The starting design was an antibody Fv, modelled with its binding loops spread across a helix and a neighbouring strand of its target, a protein adenylyltransferase from Methanobacteriaceae.

Target sequence: MQVLDLIKEHEQEIKDKYSVTKIGVFGSYARGEEKESSDVDVLVEFDEATYHNFIELIFFLEKLLDKKVDLVTTTGLSPYMKPTVEKEVLWCE

Starting design: VH: QVQLVESGGGVVRPGRSLRLSCAASGFTDSSDYMNWVRQAPGKGLEWVAYISGGRGDEYYRDSVKGRFTISRDDSKNTLYLQMNSLRTEDTAVYYCARYPDFDVDEELDEDKTAVWGLGTTVTVSS VL: DIVMTQSPLSLSVTPGEPASISCRSSQSLRRILGFDFLDWYLQKPGHSPQLLIYLVSNRASGVPDRFSGSGSGTEYTLKISRVEAEDVGVYYCMQLFQQHRTFGQGTKLEIK

Backbone model:
Amino acid sequence: MQVLDLIKEHEQEIKDKYSVTKIGVFGSYARGEEKESSDVDVLVEFDEATYHNFIELIFFLEKLLDKKVDLVTTTGLSPYMKPTVEKEVLWCE
Amino acid sequence: QVQLVESGGGVVRPGRSLRLSCAASGFTDSSDYMNWVRQAPGKGLEWVAYISGGRGDEYYRDSVKGRFTISRDDSKNTLYLQMNSLRTEDTAVYYCARYPDFDVDEELDEDKTAVWGLGTTVTVSS
Amino acid sequence: DIVMTQSPLSLSVTPGEPASISCRSSQSLRRILGFDFLDWYLQKPGHSPQLLIYLVSNRASGVPDRFSGSGSGTEYTLKISRVEAEDVGVYYCMQLFQQHRTFGQGTKLEIK
Repeated sequence: MQVLDLIKEHEQEIKDKYSVTKIGVFGSYARGEEKESSDVDVLVEFDEATYHNFIELIFFLEKLLDKKVDLVTTTGLSPYMKPTVEKEVLWCE
Repeated sequence: QVQLVESGGGVVRPGRSLRLSCAASGFTDSSDYMNWVRQAPGKGLEWVAYISGGRGDEYYRDSVKGRFTISRDDSKNTLYLQMNSLRTEDTAVYYCARYPDFDVDEELDEDKTAVWGLGTTVTVSS
Repeated sequence: DIVMTQSPLSLSVTPGEPASISCRSSQSLRRILGFDFLDWYLQKPGHSPQLLIYLVSNRASGVPDRFSGSGSGTEYTLKISRVEAEDVGVYYCMQLFQQHRTFGQGTKLEIK
């Protein structure tokens, strides 16, 4: 998966700059069902989930991937969605 | 209390340069995102640039890109704006500002409020 | 850049009466987490701007509960339930959805 490989290549930078502990892809890109116009669904765990860490990571990923990014934290994931997302997520490392 | 104090404004001709400084007092966190915002006489607020925490990635509005440089010196708790090739439309009061930074995940704690300086005036005229 | 359009640009209000200021963005400010990246600032006469509302509807510390924000997507509203003399100034919305941040034109609130 090209998207996940790009994120893996920058994983240490992402962790260092944005206080990220885990990052992965879920949704259509994880299932191989994406369209050219599909947003990339990214699941992240922060050490400090501040407003700036959250929004600046979105900016970074959108520039890296040249696609719209939907960023969701592990703690912000609804209990309703959690089992589905956890089953399909492709984590870096 | 955190205070931001701008300096370095003045009156200059078009094409000249000025360097603005923003000294922080009571401010110890070098990871804060810092901004320059300007306000032309009788006009609204206009974002100019920001510098991210850590390594200091820089972002600029299009009309100043290539002419202005934002930087910070953490050892002096000072933010800078180097303004080159000044134009009459750059005439404004320039504020330095820290935007609020709160936790998005759980309880929304408002422990860091926005902080703005008092501004420094830049006038570019023939 | 995302264009932020405020209306009205000027508002004259009798003390004790409500006021409403709208802000419209040229594209959605919403991310999948349900956050819309829009803040409101007040610049009182002769002062620097101060934060009123962050992320659409959250009051900053020390802001009276007569101030409220609402909206989503491309349309946002700041309401003052009972205007007081200290509320005079220029109100700005600002988007943080993009790195190139933008403010609305401002809404000047005056007392009749």

Every structure here was predicted, and every effect on binding was computed from the modelled interface rather than measured. Residues are numbered sequentially along each chain, not by an antibody convention.

The heavy-chain CDR3 lay against target Ala49 to His52, where a loop entered the helix, and reached target Thr73 and Thr75. The light-chain loops shared target Tyr51, covered the hydrophobic helix face formed by Phe54, Ile55, Ile58 and Phe59, and met the target strand around Val72. Each candidate was made from and compared with the best design so far, called the template.

The first candidate swapped heavy-chain tyrosine 33 to glutamate and heavy-chain tyrosine 99 to leucine. The former had rested against target His52 and Glu56, while the latter only grazed His52. Against the target, this variant was predicted to perform worse than the template. It gave no reliable pose, so its contacts could not be read. Putting a carboxylate near target Glu56 may have caused repulsion, but neither swap was tested alone.

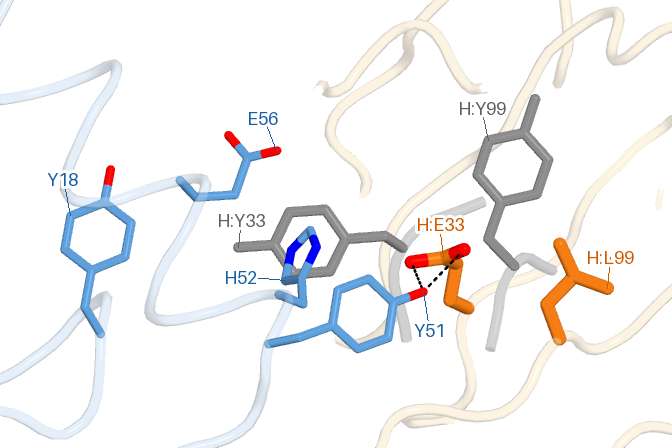
Heavy-chain tyrosine 33 to glutamate and tyrosine 99 to leucine, with old side chains in gray, new ones in orange and target Tyr18, Tyr51, His52 and Glu56 in blue. The close-ups each come from a single predicted structure, whose polar contacts are dashed; only those that persist from model to model count as bonds in the text.

Next came heavy-chain aspartate 101 to asparagine. The aspartate had touched target Thr50 and hydrogen-bonded to the backbone of Tyr51 and His52, as well as the His52 side chain. With asparagine in place, the binder was expected to bind less well, and its placement became uncertain. The exposed backbone amides at the start of a helix often favor a negative charge, which asparagine lacks.

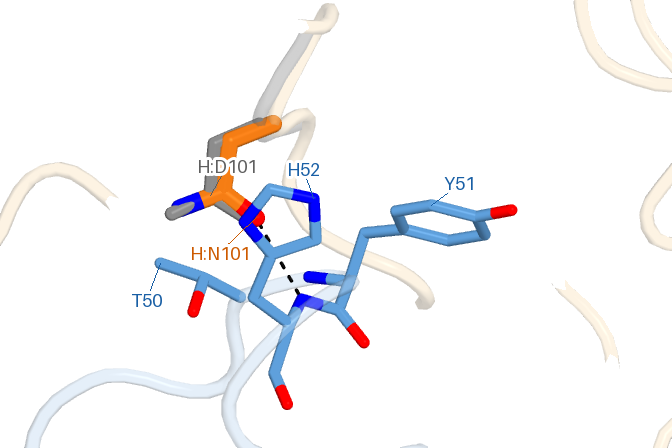
Heavy-chain aspartate 101 to asparagine, beside target Thr50, Tyr51 and His52.

Light-chain isoleucine 32 to serine replaced a residue that leaned on target Asp70. Introduced into the template, the swap produced a predicted gain in binding and was kept. The serine hydrogen-bonded to the backbone of target Leu71. Elsewhere, light-chain Arg101 gained a bond to target Tyr51, while light-chain Arg31 lost one to the backbone of target Val69. A small hydroxyl probably suited this polar stretch of strand better than a branched hydrocarbon.

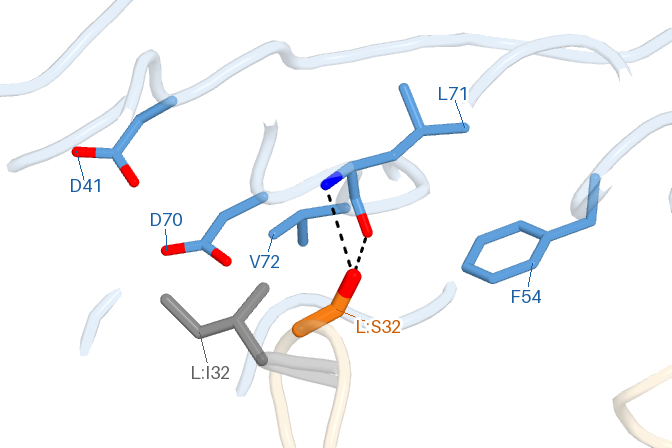
Light-chain isoleucine 32 to serine, near target Asp70, Leu71 and Val72.

The next candidate combined heavy-chain arginine 55 to glutamine with heavy-chain proline 100 to alanine. The arginine had lain against target Lys17, and the proline had brushed target Tyr51. In the model, the pair seemed favorable to binding, and both were carried forward.

The glutamine held no steady contact, and the alanine just reached target His52. Heavy-chain Asp57 left the like-charged target Glu56 for a salt bridge with Lys17, and heavy-chain Tyr50 settled against Glu56. Heavy-chain Tyr33 moved its hydrogen bond from target Glu56 to Asn53, while heavy-chain Val104 lost touch with target Phe54. Better charge pairing may have helped, though this comparison could not divide the credit.

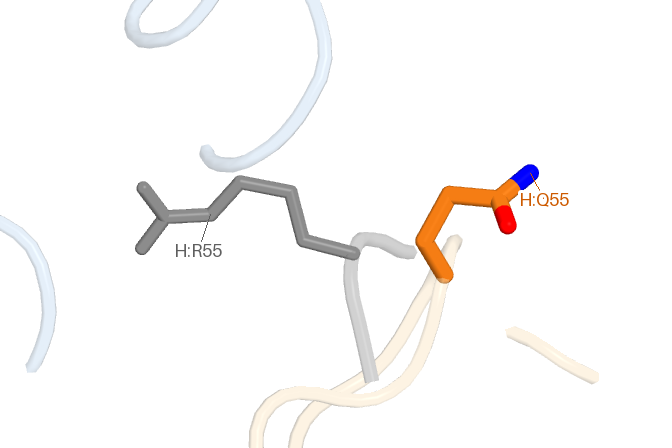
Heavy-chain arginine 55 to glutamine, with the old binder laid onto the new pose.

Light-chain arginine 31 to serine changed a residue that lay along target Ile58 and formed a salt bridge with Glu62. This variant performed worse than the template in the prediction. Serine made no lasting contact, presumably because it had neither the reach nor the charge to engage that part of the helix.

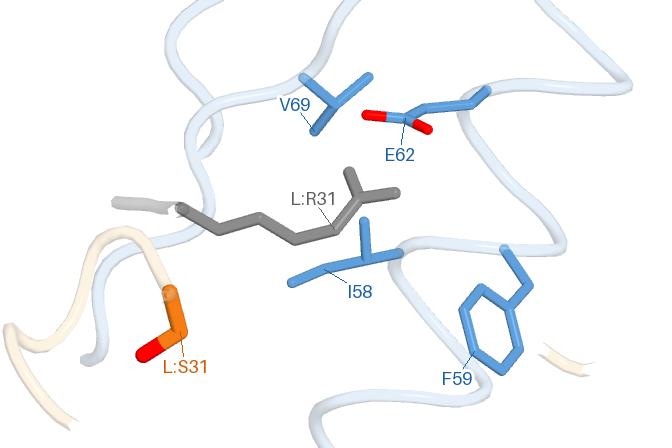
Light-chain arginine 31 to serine, with target Ile58, Phe59, Glu62 and Val69.

Light-chain leucine 96 to arginine altered a side chain that sat against target Tyr51. With arginine there, the modelled binder plausibly bound better, and it became the template. The arginine kept that packing and added a hydrogen bond from its own backbone to Tyr51.

Heavy-chain Val104 regained target Phe54, and light-chain Arg31 met target Ile55. In exchange, heavy-chain Tyr33 and Asp101 lost bonds to target Asn53 and Thr50 respectively, and light-chain Leu55 parted from target Tyr51. The benefit may have come from a resettling around that tyrosine, since the new arginine formed no salt bridge with the target.

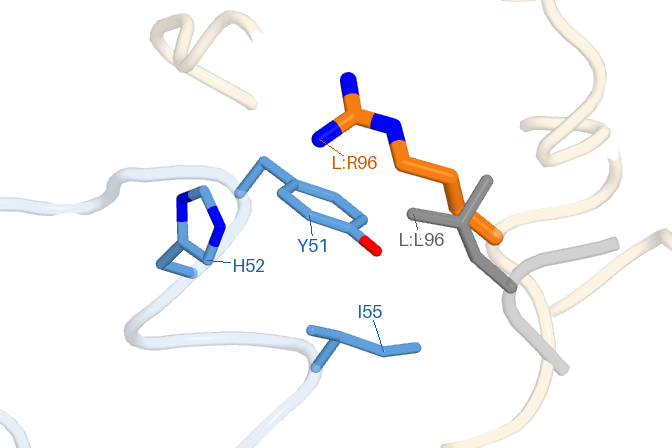
Light-chain leucine 96 to arginine, beside target Tyr51, His52 and Ile55.

Heavy-chain serine 31 to aspartate was paired with light-chain leucine 33 to glutamine. The serine had no regular partner, whereas the leucine touched target Phe54 and Val72. Together the swaps produced essentially no net change in computed binding, and the template stood. The aspartate stayed out of contact. The glutamine kept the leucine's partners and bonded to the backbone and side chain of target Thr73. Those bonds may only have repaid the cost of taking an amide out of water.

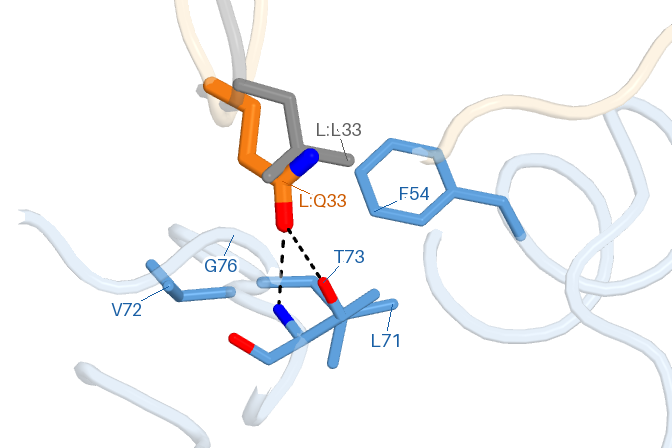
Light-chain leucine 33 to glutamine, near target Phe54, Val72 and Thr73.

Heavy-chain aspartate 105 to asparagine concerned a residue that touched target Ala49 and hydrogen-bonded to Thr73 and Thr75. The swap appeared unfavorable to predicted binding. Despite its similar shape, asparagine held none of those contacts, suggesting that the two threonine hydroxyls preferred a charged group with two accepting oxygens.

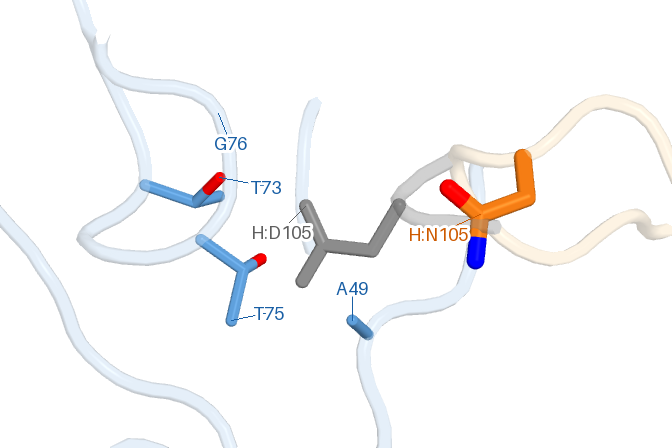
Heavy-chain aspartate 105 to asparagine, with target Ala49, Thr73, Thr75 and Gly76.

Light-chain glutamine 99 to serine shortened a side chain resting on target Phe59. The variant was computed to fare worse than the template. Serine still touched Phe59, so the contacts did not explain the loss, although it may have covered less of the ring.

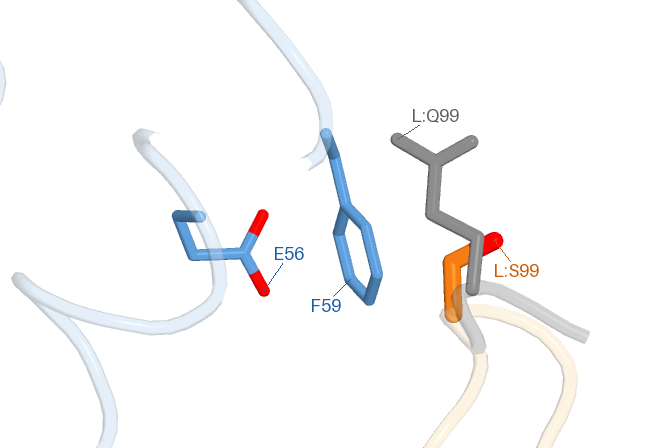
Light-chain glutamine 99 to serine, near target Glu56 and Phe59.

Heavy-chain alanine 100 to proline restored the original residue where alanine skimmed target Tyr51 and His52. With proline back, the binder was expected to bind less well. The proline grazed only Tyr51, while heavy-chain Tyr50 lost its packing with target Glu56 and heavy-chain Val104 with target Tyr51. Proline's ring may have constrained the loop awkwardly, which suggested that alanine had contributed to the earlier paired gain.

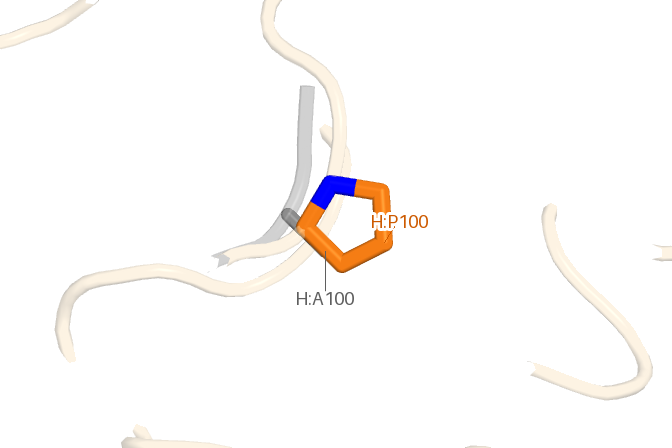
Heavy-chain alanine 100 to proline, seen close up.

Another candidate joined heavy-chain aspartate 101 to asparagine with light-chain arginine 96 to lysine. The aspartate had bonded to target Tyr51 and His52, and the arginine had packed against and bonded to Tyr51. Introduced into the template, the pair produced a predicted loss. Both new residues kept the old contacts, leaving no visible cause. The missing negative charge was a reasonable suspect, given the earlier result with asparagine, but lysine could not be cleared.

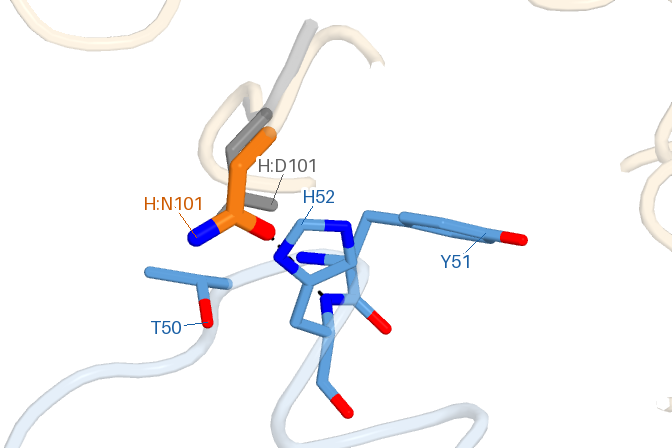
Heavy-chain aspartate 101 to asparagine, with target Thr50, Tyr51 and His52.

Heavy-chain glutamine 55 to lysine changed a residue that, in this template, lay against target Lys17. The model suggested that the swap was unfavorable to binding. The new lysine found no stable contact. Repulsion between positive charges would fit both this result and the earlier gain that accompanied removal of arginine here.

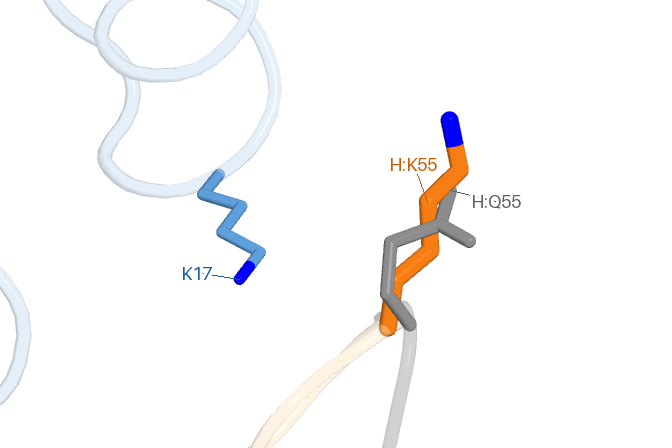
Heavy-chain glutamine 55 to lysine, near target Lys17.

Light-chain arginine 96 to methionine revisited the residue that met target Tyr51 through packing and a backbone hydrogen bond. This variant's predicted performance fell below the template's. Methionine kept the packing but, like the original leucine, lacked the bond. Light-chain Leu55 returned to target Tyr51 and light-chain Arg101 formed a salt bridge with target Glu56, apparently without compensating. Among the residues tried, only arginine and lysine supported the bond, perhaps by influencing how the loop sat.

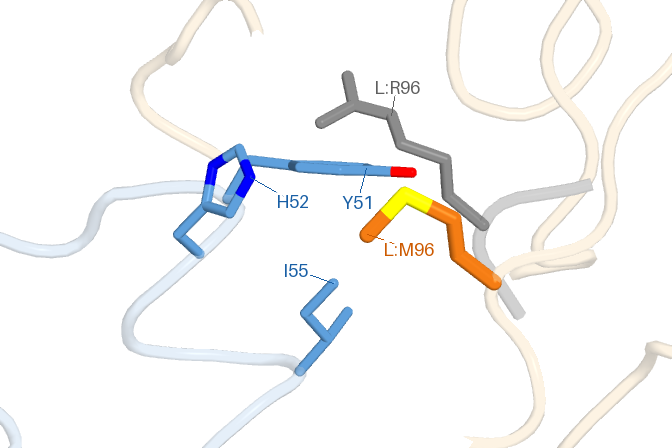
Light-chain arginine 96 to methionine, beside target Tyr51, His52 and Ile55.

Heavy-chain valine 104 to isoleucine enlarged a residue nestled among target Ala49, Thr50, Tyr51 and Phe54, with a backbone-to-backbone bond to Ala49. With isoleucine in place, the binder was expected to bind about the same, and the swap was set aside. Isoleucine kept all but the Thr50 contact, while heavy-chain Asp105 lost its bond to target Thr73. The site seemed to tolerate the extra carbon without rewarding it.

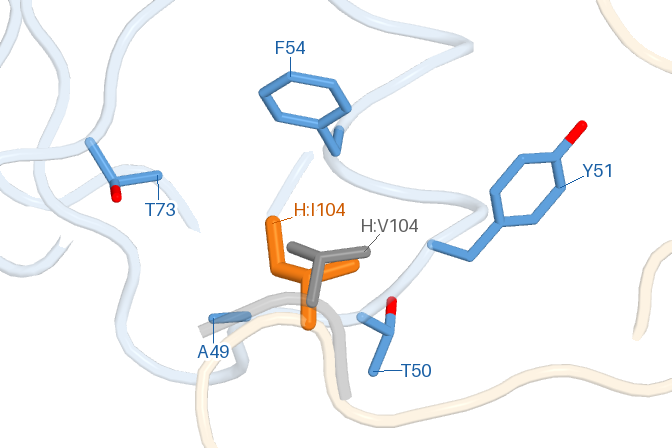
Heavy-chain valine 104 to isoleucine, among target Ala49, Thr50, Tyr51, Phe54 and Thr73.

Heavy-chain alanine 100 to leucine added bulk at a position in glancing contact with target Tyr51 and His52. The swap produced a gain in computed binding and entered the template. Leucine touched the same residues just as lightly, so the contacts offered no explanation. It may have supported the loop's shape from within the antibody.

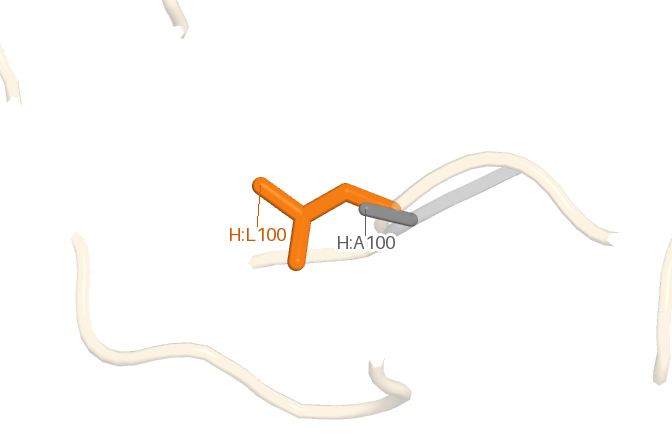
Heavy-chain alanine 100 to leucine, seen close up.

Light-chain phenylalanine 97 to tyrosine added a hydroxyl to a ring that brushed target Ile55 and Phe59. The swap seemed inconsequential for predicted binding and was not kept. Tyrosine also grazed target Lys68, but probably remained too peripheral to matter.

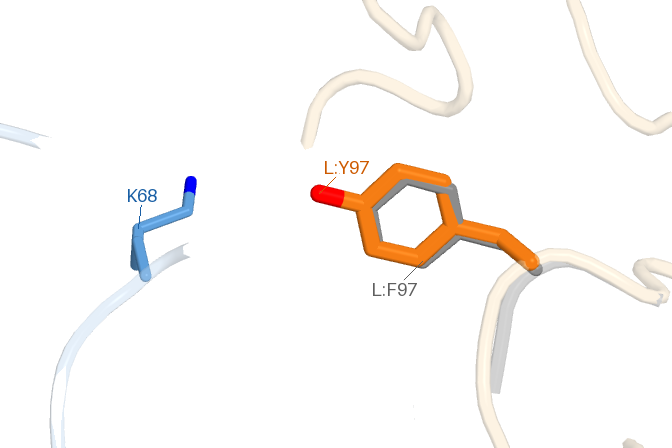
Light-chain phenylalanine 97 to tyrosine, near target Lys68.

Heavy-chain tyrosine 33 to lysine came together with light-chain arginine 96 to leucine. The tyrosine had rested on target His52 and Glu56, and the arginine had engaged target Tyr51. This variant was predicted to perform far worse than the template, and no dependable pose emerged. It undid an earlier gain while removing an aromatic contact, possibly loosening both chains' hold on the helix, but each swap's share was unknown.

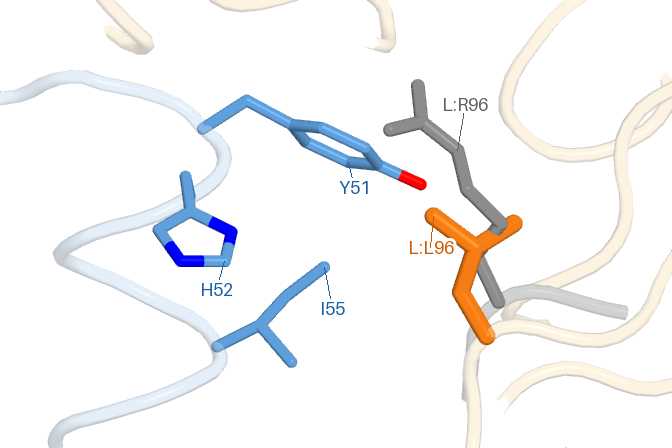
Light-chain arginine 96 to leucine, with target Tyr51, His52 and Ile55.

Heavy-chain valine 104 to isoleucine was then combined with light-chain glutamine 98 to serine. The valine had bonded to the backbone of target Ala49 and touched Ala49, Tyr51 and Phe54, while the glutamine skimmed target Phe59. With both in place, the modelled binder plausibly bound better, and both were kept. Isoleucine retained the bond and traded target Tyr51 for Thr50, and serine still only skimmed Phe59, so the contacts gave no clear reason. Isoleucine alone had been neutral in an earlier template, leaving the serine, the combination or the newer background as possible causes.

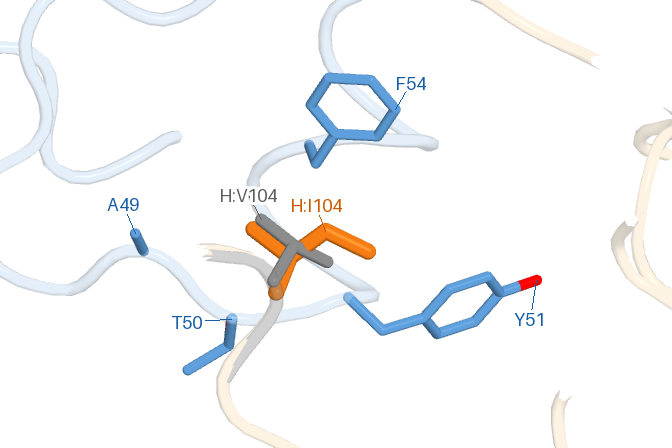
Heavy-chain valine 104 to isoleucine, among target Ala49, Thr50, Tyr51 and Phe54.

That candidate was the best overall, with a confidently modelled interface and far better predicted binding than the start. It carried heavy-chain Gln55, Leu100 and Ile104, and light-chain Ser32, Arg96 and Ser98.

Final design: VH: QVQLVESGGGVVRPGRSLRLSCAASGFTDSSDYMNWVRQAPGKGLEWVAYISGGQGDEYYRDSVKGRFTISRDDSKNTLYLQMNSLRTEDTAVYYCARYLDFDIDEELDEDKTAVWGLGTTVTVSS VL: DIVMTQSPLSLSVTPGEPASISCRSSQSLRRSLGFDFLDWYLQKPGHSPQLLIYLVSNRASGVPDRFSGSGSGTEYTLKISRVEAEDVGVYYCMQRFSQHRTFGQGTKLEIK

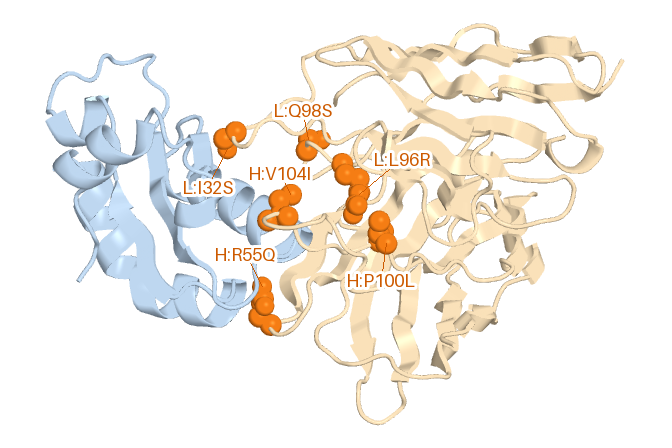
The whole final complex, with the target in pale blue, the binder in pale orange and side chains that differ from the start as orange spheres.

The predictions favored a binder centred on target Tyr51 and His52, held by a carboxylate at heavy-chain 101, arginine at light-chain 96 and the aromatic rings of heavy-chain Tyr33 and Phe102 and light-chain Phe37. Around that centre, they favored a branched hydrophobe at heavy-chain 104 against target Phe54, aspartate at heavy-chain 105 for target Thr73 and Thr75, and a small hydroxyl at light-chain 32 for the strand backbone. Along the helix, they preferred the reach of light-chain Arg31 toward target Glu62 and of light-chain Gln99 over target Phe59.

They argued against neutralizing either of those aspartates, placing a positive charge at heavy-chain 55 beside target Lys17, or using proline at heavy-chain 100, where leucine did best. Charged replacements for heavy-chain Tyr33 also looked risky, though they were tried only alongside other swaps.